# Editing a nanobody against a flavin reductase family protein

The surface covered by this nanobody lay on a flavin reductase family protein, where a short helix and the loop leading into it ran beside a β-strand. The patch combined hydrophobic side chains with charged ones and exposed backbone groups.

Target sequence: MPQKLDELAARFCDAMAAVCTPVAVVTAMDGERPHGTTVSAFASLSMSPPSVLVSLDRGSDLLALALESGRFGMNVLGSGQSKLAAQFARKGPDKFQDVPWRVDAGLPRIADVPHWIAADVMETLEVADHTVLFGRVMDIASETIPPLTYHGRVFGTHAAIAPMHTTAGGTHR

Starting nanobody: DVQLQASGGGSVQAGGSLRLSCVASQNLSSNVPMGWYRQVPGSQRERVALIHGSSTFYAGSVEGRFTISRDNAKNSIYLQMNNLKPEDSAVYYCRAMKGRSYWGQGTQVTVSS

In silico complex, binder last:
Amino acid sequence: MPQKLDELAARFCDAMAAVCTPVAVVTAMDGERPHGTTVSAFASLSMSPPSVLVSLDRGSDLLALALESGRFGMNVLGSGQSKLAAQFARKGPDKFQDVPWRVDAGLPRIADVPHWIAADVMETLEVADHTVLFGRVMDIASETIPPLTYHGRVFGTHAAIAPMHTTAGGTHR
Amino acid sequence: DVQLQASGGGSVQAGGSLRLSCVASQNLSSNVPMGWYRQVPGSQRERVALIHGSSTFYAGSVEGRFTISRDNAKNSIYLQMNNLKPEDSAVYYCRAMKGRSYWGQGTQVTVSS
């Protein structure tokens, strides 16, 4: 039985790595100290009211802070910010070392992100080894910056479909 | 709206045990985060333990010695405190985080060396 679960888990990891996902850093304050963690499991939820969801590991220190404060920041990363994604994916203290950030609405806001979202926790759901936070959007700030994606275990960005320069068949004319 | 009543404090010698209880005035879903905090005079209140669903979180200074638990049928959370040390002496407060924070009245824990 464990071997069948290990095979399925491996196939699941491979499949999910092939799914193109956005990358964000979810942030919260620990008193006056900022904390953050990299996530790909986030999405819009509703427009009525504007709301988002994010899935966090049950053992995440960020989760504890967000549950305690009832708030979290979402810093959707831009194509030039793969180093930040890696930095906030690590465990340990001082993830904000050498990271430009400021307090915005009582939350850590990372500089130069294409989308900043301040959210109040409206609901939570514990499922398996994760907790889903449902956040009511309280404020948004946006800049036109290409998105950071994770696809095939490689960081990338979005390329539009339909321009003539992307035609299949490699025409040279 | 939520009333919280903390109890179970007292005086013990170092190495002893105590169990704190906190009863809520209404049934709180396991999705409502609840926790124990403590305060020494002149200091800020600090988190000792937090429980949300099946997840528990502990301050490093108490991990392995304290255990938070929840009994939804009794609208209660508990803090089992083992191997107590003089630095654990404080007023302990329970907290529920449902839209806003609700705090119980404190219960004094005194650990003598």
């Amino acid at each position: 039985m464990p071997q069948k679960l290990d095979e399925l888990a491996a196939r699941f990891c491979d499949a999910m790595a092939a799914v193109c996902t956005p990358v964000a850093v979810v942030t919260a304050m620990d008193g006056e100290r900022p904390h953050g963690t990299t996530v790909s499991a986030f999405a819009s939820l509703s427009m009525s009211p504007p709301s988002v969801l994010v899935s966090l590991d049950r053992g995440s220190d960020l989760l504890a802070l967000a549950l305690e404060s009832g708030r979290f920041g979402m810093n959707v990363l831009g194509s030039g910010q793969s180093k930040l994604a890696a930095q906030f994916a690590r465990k340990g203290p001082d993830k904000f070392q050498d990271v430009p950030w400021r307090v915005d609405a009582g939350l850590p806001r990372i500089a130069d992100v294409p989308h900043w979202i301040a959210a109040d926790v409206m609901e939570t759901l514990e499922v398996a080894d994760h907790t889903v936070l449902f956040g009511r959007v309280m404020d948004i700030a946006s800049e036109t910056i290409p998105p950071l994606t994770y696809h095939g275990r490689v960081f990338g960005t979005h390329a539009a479909i339909a321009p003539m320069h992307t035609t299949a068949g490699g025409t040279h004319r | 709206d939520v009333q919280l009543q903390a109890s179970g404090g007292g005086s013990v010698q170092a190495g002893g045990s105590l169990r704190l209880s906190c009863v809520a005035s209404q049934n709180l879903s396991s999705n409502v985060p609840m926790g124990w905090y403590r305060q020494v005079p002149g200091s800020q209140r600090e988190r000792v333990a937090l429980i949300h669903g099946s997840s528990t979180f502990y301050a490093g200074s108490v991990e392995g010695r304290f255990t938070i638990s929840r009994d939804n049928a009794k609208n209660s959370i508990y803090l089992q405190m083992n191997n107590l040390k003089p630095e654990d002496s404080a007023v302990y407060y329970c907290r529920a985080m449902k839209g806003r924070s609700y705090w119980g009245q404190g219960t004094q824990v005194t650990v003598s060396s």

Every structure and binding effect described here was a computational prediction, not a measurement. Residues are numbered sequentially along each chain, without an antibody numbering scheme.

At the start, the binder's CDR2 lay across target Leu63, Ala64 and Leu67 on the helix and reached Thr124 and Glu126 on the strand. Its framework and CDR3 met target Glu68. Each round edited the running best binder.

## Round 1: L50M and H52M

Two CDR2 residues became methionine: Leu50, which rested on target Ala64, and His52, which touched target Leu67 and hydrogen-bonded to Thr124. Predicted binding was weaker, and the pair was dropped. No reliable pose emerged. Losing histidine's polar ring may have mattered, but the edits were not separated.

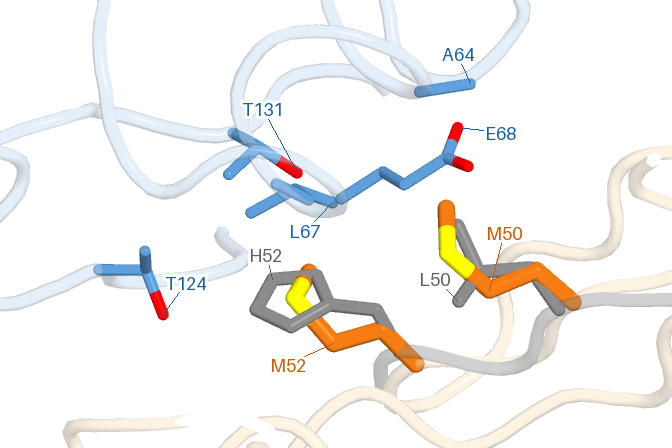
L50M and H52M near target Ala64, Leu67 and Thr124, with old side chains gray, new ones orange and target residues blue. Here and below, any dashes link polar atoms that lie close in one sampled model; the text follows the consensus of the predictions, so the two can differ.

## Round 2: R95K

Arg95 in CDR3 held target Glu68 through a salt bridge and a hydrogen bond to its backbone. With lysine, predicted affinity rose, making this the running best. Lys95 kept only the backbone bond, and binder Met97 lost its contact with that glutamate, so the contacts did not explain the gain.

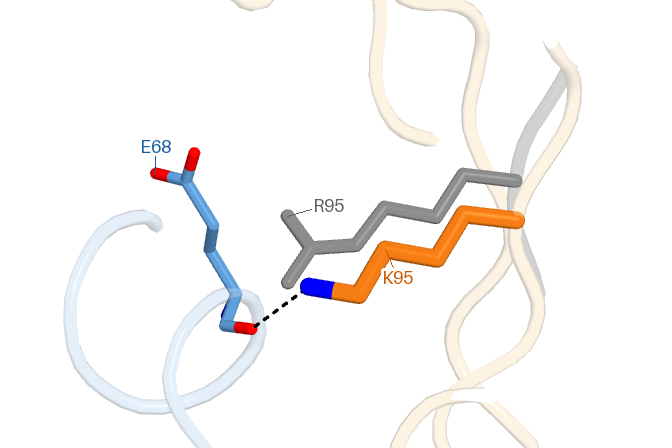
R95K beside target Glu68.

## Round 3: P33V

Pro33 in CDR1 lay against target Leu67. Valine was predicted to weaken binding and was not kept. It touched the same leucine, but binder Lys95 lost its bond to the target Glu68 backbone, while binder Arg47 gained a salt bridge to target Asp30. The branched side chain may have nudged the interface out of alignment.

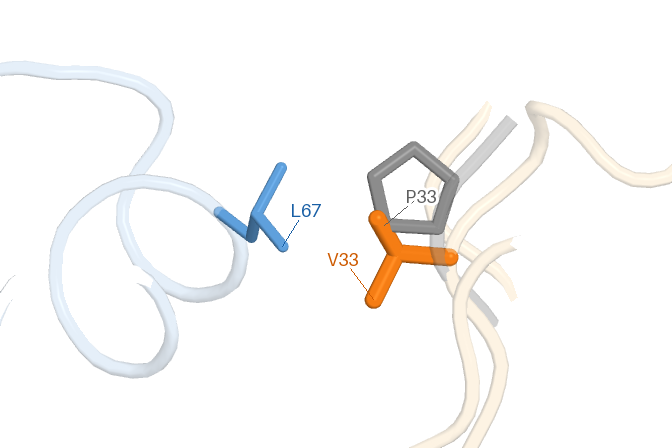
P33V beside target Leu67.

## Round 4: N31R

In the running best, Asn31 of CDR1 only grazed target Thr124 and Glu126. Arginine made the nanobody less likely to bind, by the model, so asparagine stayed. The variant could not be placed with confidence, leaving the cause unclear.

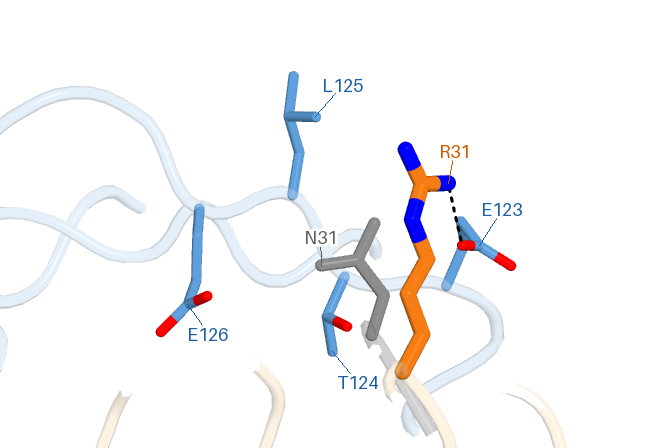
N31R near target Glu123, Thr124, Leu125 and Glu126.

## Round 5: P33A and H52R

Binder Pro33 and His52 both touched target Leu67, and the histidine also packed against and hydrogen-bonded to target Thr124. Together, alanine and arginine gave stronger predicted binding, and both were carried forward.

The pose shifted. Ala33 met target Glu68, while Arg52 lay along target Leu67 and hydrogen-bonded to its backbone. Binder Ser55 and Thr56 gained hydrogen bonds to target Thr124 and Glu126, respectively, although binder Ser54 lost its bond to target Arg58. Arginine's reach to the end of the helix plausibly helped reseat CDR2, but this round alone could not credit either edit.

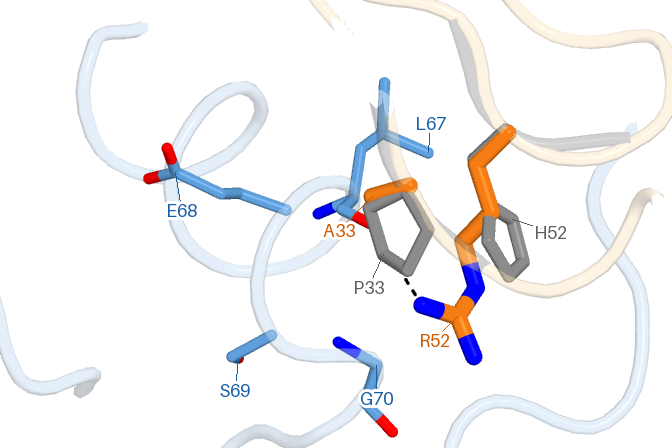
P33A and H52R near target Leu67 and Glu68, with the old binder laid onto the new pose.

## Round 6: A33N

Asparagine replaced the binder's Ala33, which sat against target Glu68. Predicted affinity fell, and alanine remained. Asn33 touched both Leu67 and Glu68 on the target, but the losses included a salt bridge that binder Lys95 had by then formed with Glu68. A larger, polar group probably fitted this spot less well.

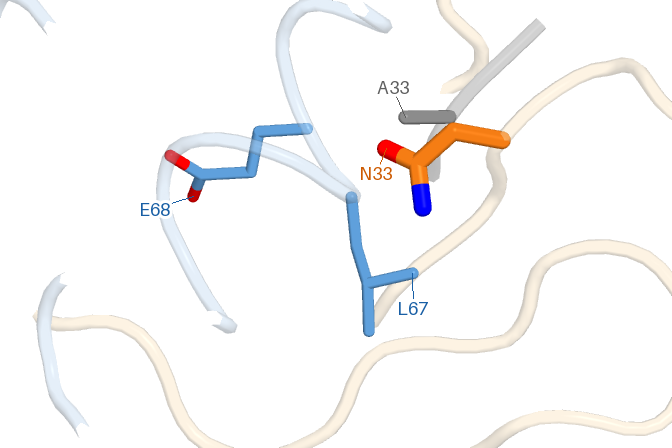
A33N beside target Leu67 and Glu68.

## Round 7: S55F

Ser55 in CDR2 hydrogen-bonded to target Thr124. With phenylalanine, predicted binding was far weaker, and the edit was discarded. There was no dependable pose to inspect, but the ring lacked serine's hydroxyl and may have crowded the strand.

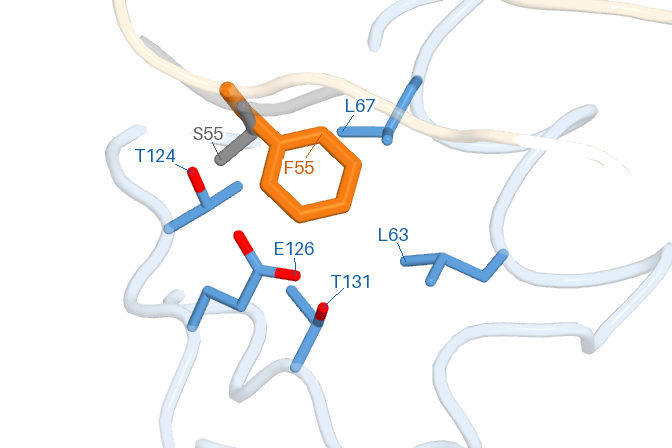
S55F near target Leu67, Thr124 and Glu126.

## Round 8: L50I

The binder's Leu50, resting on target Ala64, became isoleucine. This was predicted to strengthen binding and joined the running best. Ile50 packed against target Leu67 and Glu68 instead. Moving the branch closer to the backbone apparently suited the helix surface while preserving size and hydrophobicity.

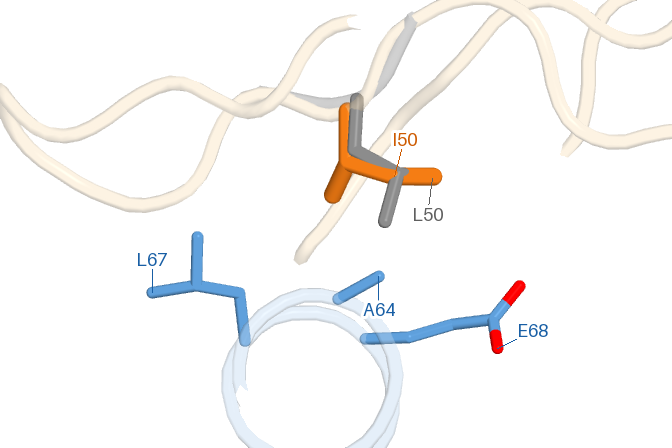
L50I beside target Ala64, Leu67 and Glu68.

## Round 9: N31R

Arginine again replaced binder Asn31, which now had no consistent target contact. Predicted affinity was essentially unchanged, and the edit was not adopted. Arg31 formed a salt bridge with target Glu123 and a hydrogen bond to the Met122 backbone. These may only have repaid the cost of ordering and desolvating a long side chain, a balance that perhaps differed in the pose of round 4.

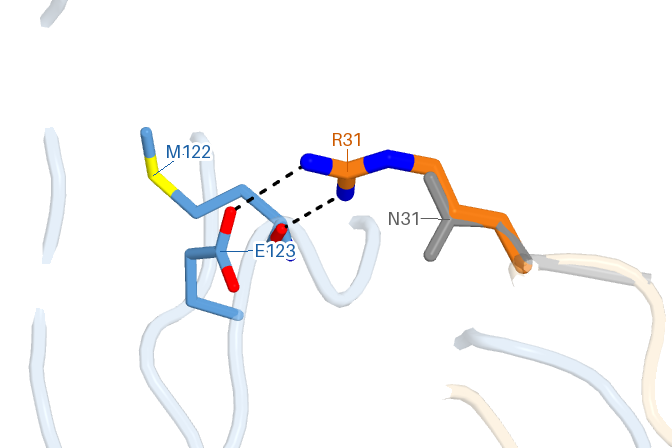
N31R beside target Met122 and Glu123.

## Round 10: S55F and F57H

In CDR2, Ser55 bonded to target Thr124 and touched Glu126, while Phe57 covered target Gly59 and Ala64. Replacing them with phenylalanine and histidine made predicted affinity fall steeply, and neither was kept. No trustworthy pose resulted. S55F had been very damaging alone, so the effect of F57H remained unknown.

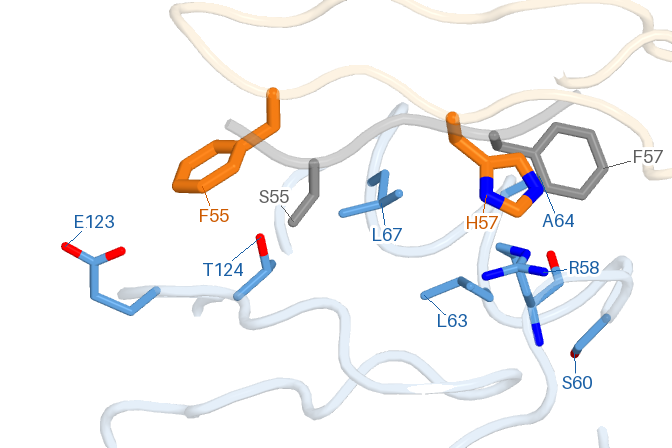
S55F and F57H near target Arg58, Ala64, Leu67 and Thr124.

## Round 11: S55P

Proline took the place of binder Ser55, next to target Thr124 and Glu126. By the model, this variant was much less likely to bind, and it was set aside. Its placement was uncertain. Proline removed the hydroxyl and restricted the backbone, either of which could have upset the pairing with the strand.

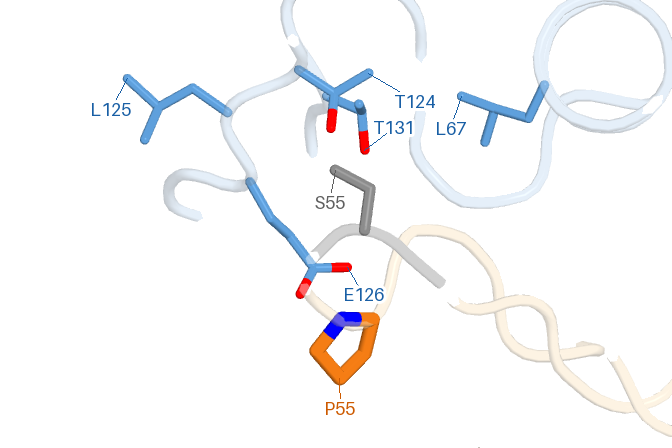
S55P near target Thr124, Leu125 and Glu126.

## Round 12: S55R

The same serine, hydrogen-bonded to target Thr124, became arginine. Predicted binding weakened greatly, leaving the running best unchanged. Arg55 touched target Leu67, Glu123 and Thr124 and made a salt bridge with Glu123, but binder Thr56 lost its hydrogen bonds to target Glu126. The long side chain seemed to gain contacts at the expense of the close fit along the strand.

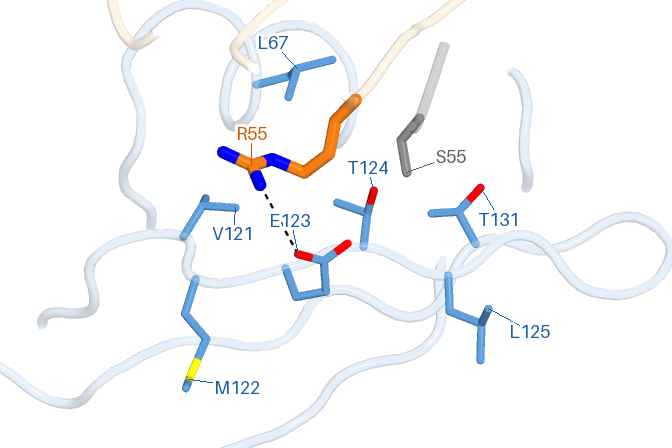
S55R beside target Leu67, Glu123 and Thr124.

## Round 13: K98P

Lys98 in CDR3 made no lasting contact with the target. Proline raised predicted affinity and was carried forward. It had no steady target contact either, and binder Lys95 lost its salt bridge to target Glu68. The contacts offered no explanation, though proline may have stiffened the loop in a useful shape.

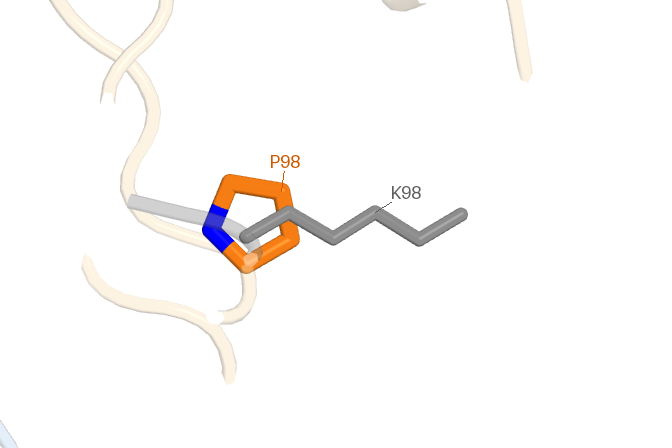
K98P, with no target residue close enough to be drawn.

## Round 14: R52Y

Binder Arg52 lay on target Leu67 and bonded to its backbone. Tyrosine was predicted to weaken binding, so arginine stayed. In a shifted pose, Tyr52 touched target Leu67, Thr124 and Thr131 and hydrogen-bonded to Thr124, while binder Ala33 and Ile50 came off target Glu68. Bonding to the strand from this position may have loosened the hold on the helix.

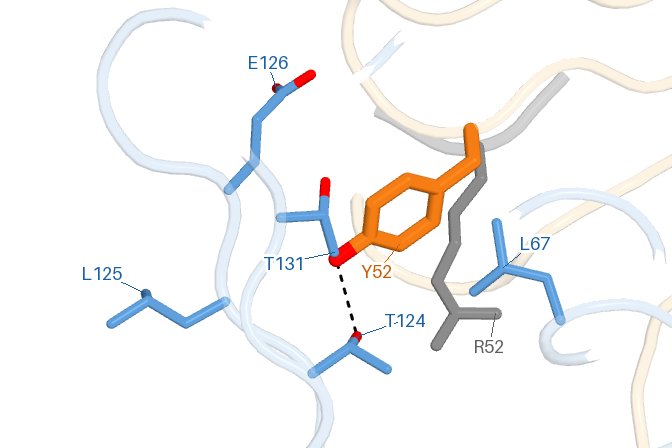
R52Y near target Leu67, Thr124 and Thr131, with the old binder laid onto the new pose.

## Round 15: R52H and T56K

These edits replaced binder Arg52, bonded to the target Leu67 backbone, and binder Thr56, bonded to target Glu126 through backbone and side chain. Predicted binding was much weaker, and both were dropped. The pose moved: His52 bonded to target Thr124, binder Ser55 lost that partner, and Lys56 made no stable contact. Either edit could have disturbed the strand pairing.

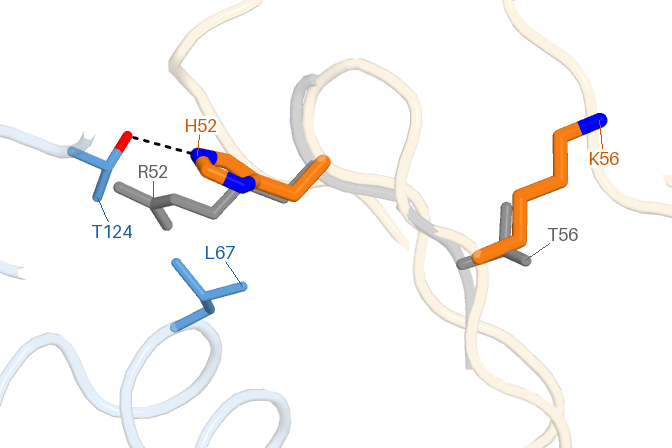
R52H and T56K with target Leu67 and Thr124, the old binder overlaid on the new pose.

## Round 16: A33P and R52H

Binder Ala33, on target Glu68, and binder Arg52, on target Leu67, reverted to their starting identities. Predicted affinity dropped sharply, so the reversal was not kept. No convincing pose was found, but the result suggested that the pair from round 5 still mattered after the later edits.

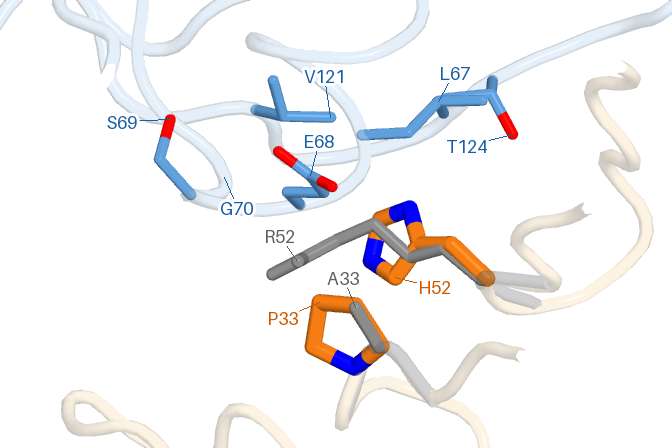
A33P and R52H near target Leu67, Glu68 and Thr124, with the variant laid onto the earlier design's pose.

## Round 17: R52H

Histidine alone replaced binder Arg52, the partner of the target Leu67 backbone. The model made this nanobody far less likely to bind, and arginine was retained. As the pose shifted, His52 still touched target Leu67 but bonded to Thr124. Binder Ser55 lost its bond to that threonine, and binder Ala33 left target Glu68. This isolated the value of Arg52 and suggested that histidine competed with Ser55 for a partner.

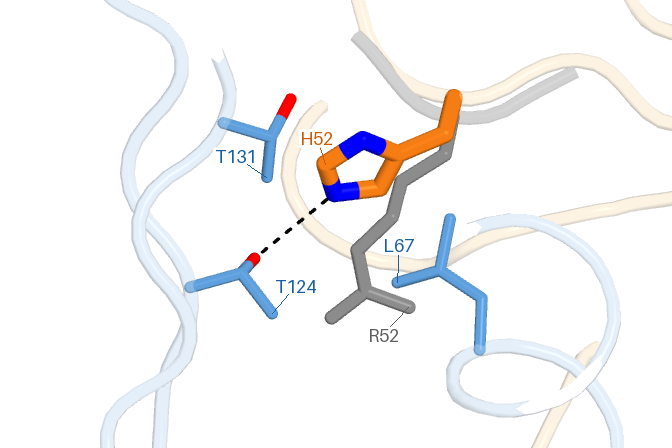
R52H near target Leu67, Thr124 and Thr131, with the old binder laid onto the new pose.

## Round 18: S55Y

Tyrosine replaced binder Ser55 at its contact with target Thr124 and Glu126. It was predicted to weaken binding severely and was rejected. The pose was unresolved, but a hydroxyl at the tip of a large ring probably could not substitute for one close to the backbone.

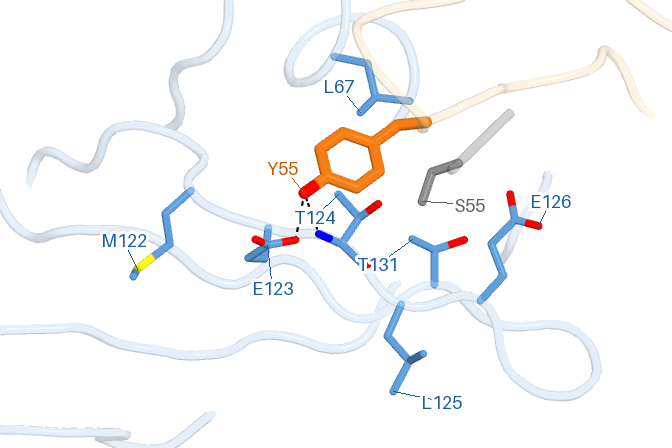
S55Y near target Leu67, Glu123, Thr124 and Glu126.

## The design with P33A, L50I, H52R, R95K and K98P

The overall best design came from round 13. Its predicted binding was far stronger than the starting nanobody's, and its interface was modelled with confidence.

Final nanobody: DVQLQASGGGSVQAGGSLRLSCVASQNLSSNVAMGWYRQVPGSQRERVAIIRGSSTFYAGSVEGRFTISRDNAKNSIYLQMNNLKPEDSAVYYCKAMPGRSYWGQGTQVTVSS

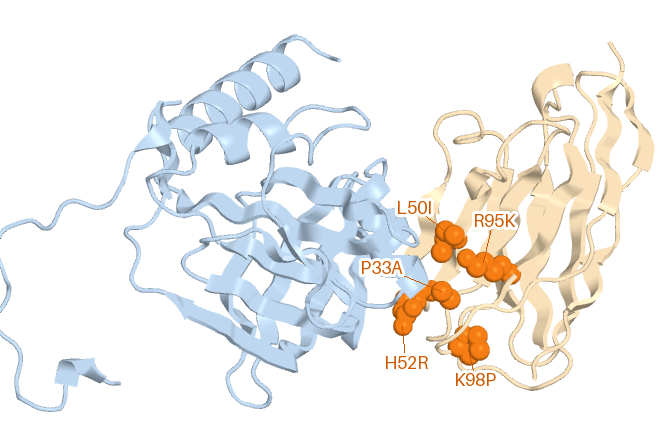
The whole final complex, with the target pale blue, the binder pale orange and side chains that differ from the start as orange spheres.

## What the target wanted from a binder

The predictions favored a CDR2 that held both helix and strand. On the helix, this meant arginine at binder position 52 reaching the target Leu67 backbone, with hydrophobic, β-branched isoleucine at 50. On the strand, it meant a small hydroxyl side chain at binder position 55 for target Thr124, with binder Thr56 bonded to target Glu126.

Around target Glu68, the favored design placed binder Ala33, Tyr37, Arg47 and Met97. Binder Phe57 covered target Gly59 and Ala64, and binder Glu63 paired with target Arg58. Of these positions, only 33 was edited alone, and small alanine fared better than asparagine. Lysine at 95 and proline at 98 in CDR3 were also favored, without a clear explanation from the contacts.

The predictions argued against aromatics, arginine or proline at binder position 55, histidine or tyrosine at 52, and valine or asparagine at 33. New salt bridges to target Glu123 brought no predicted gain, and preserving the hydrogen bonds of CDR2 appeared to matter more than adding contacts.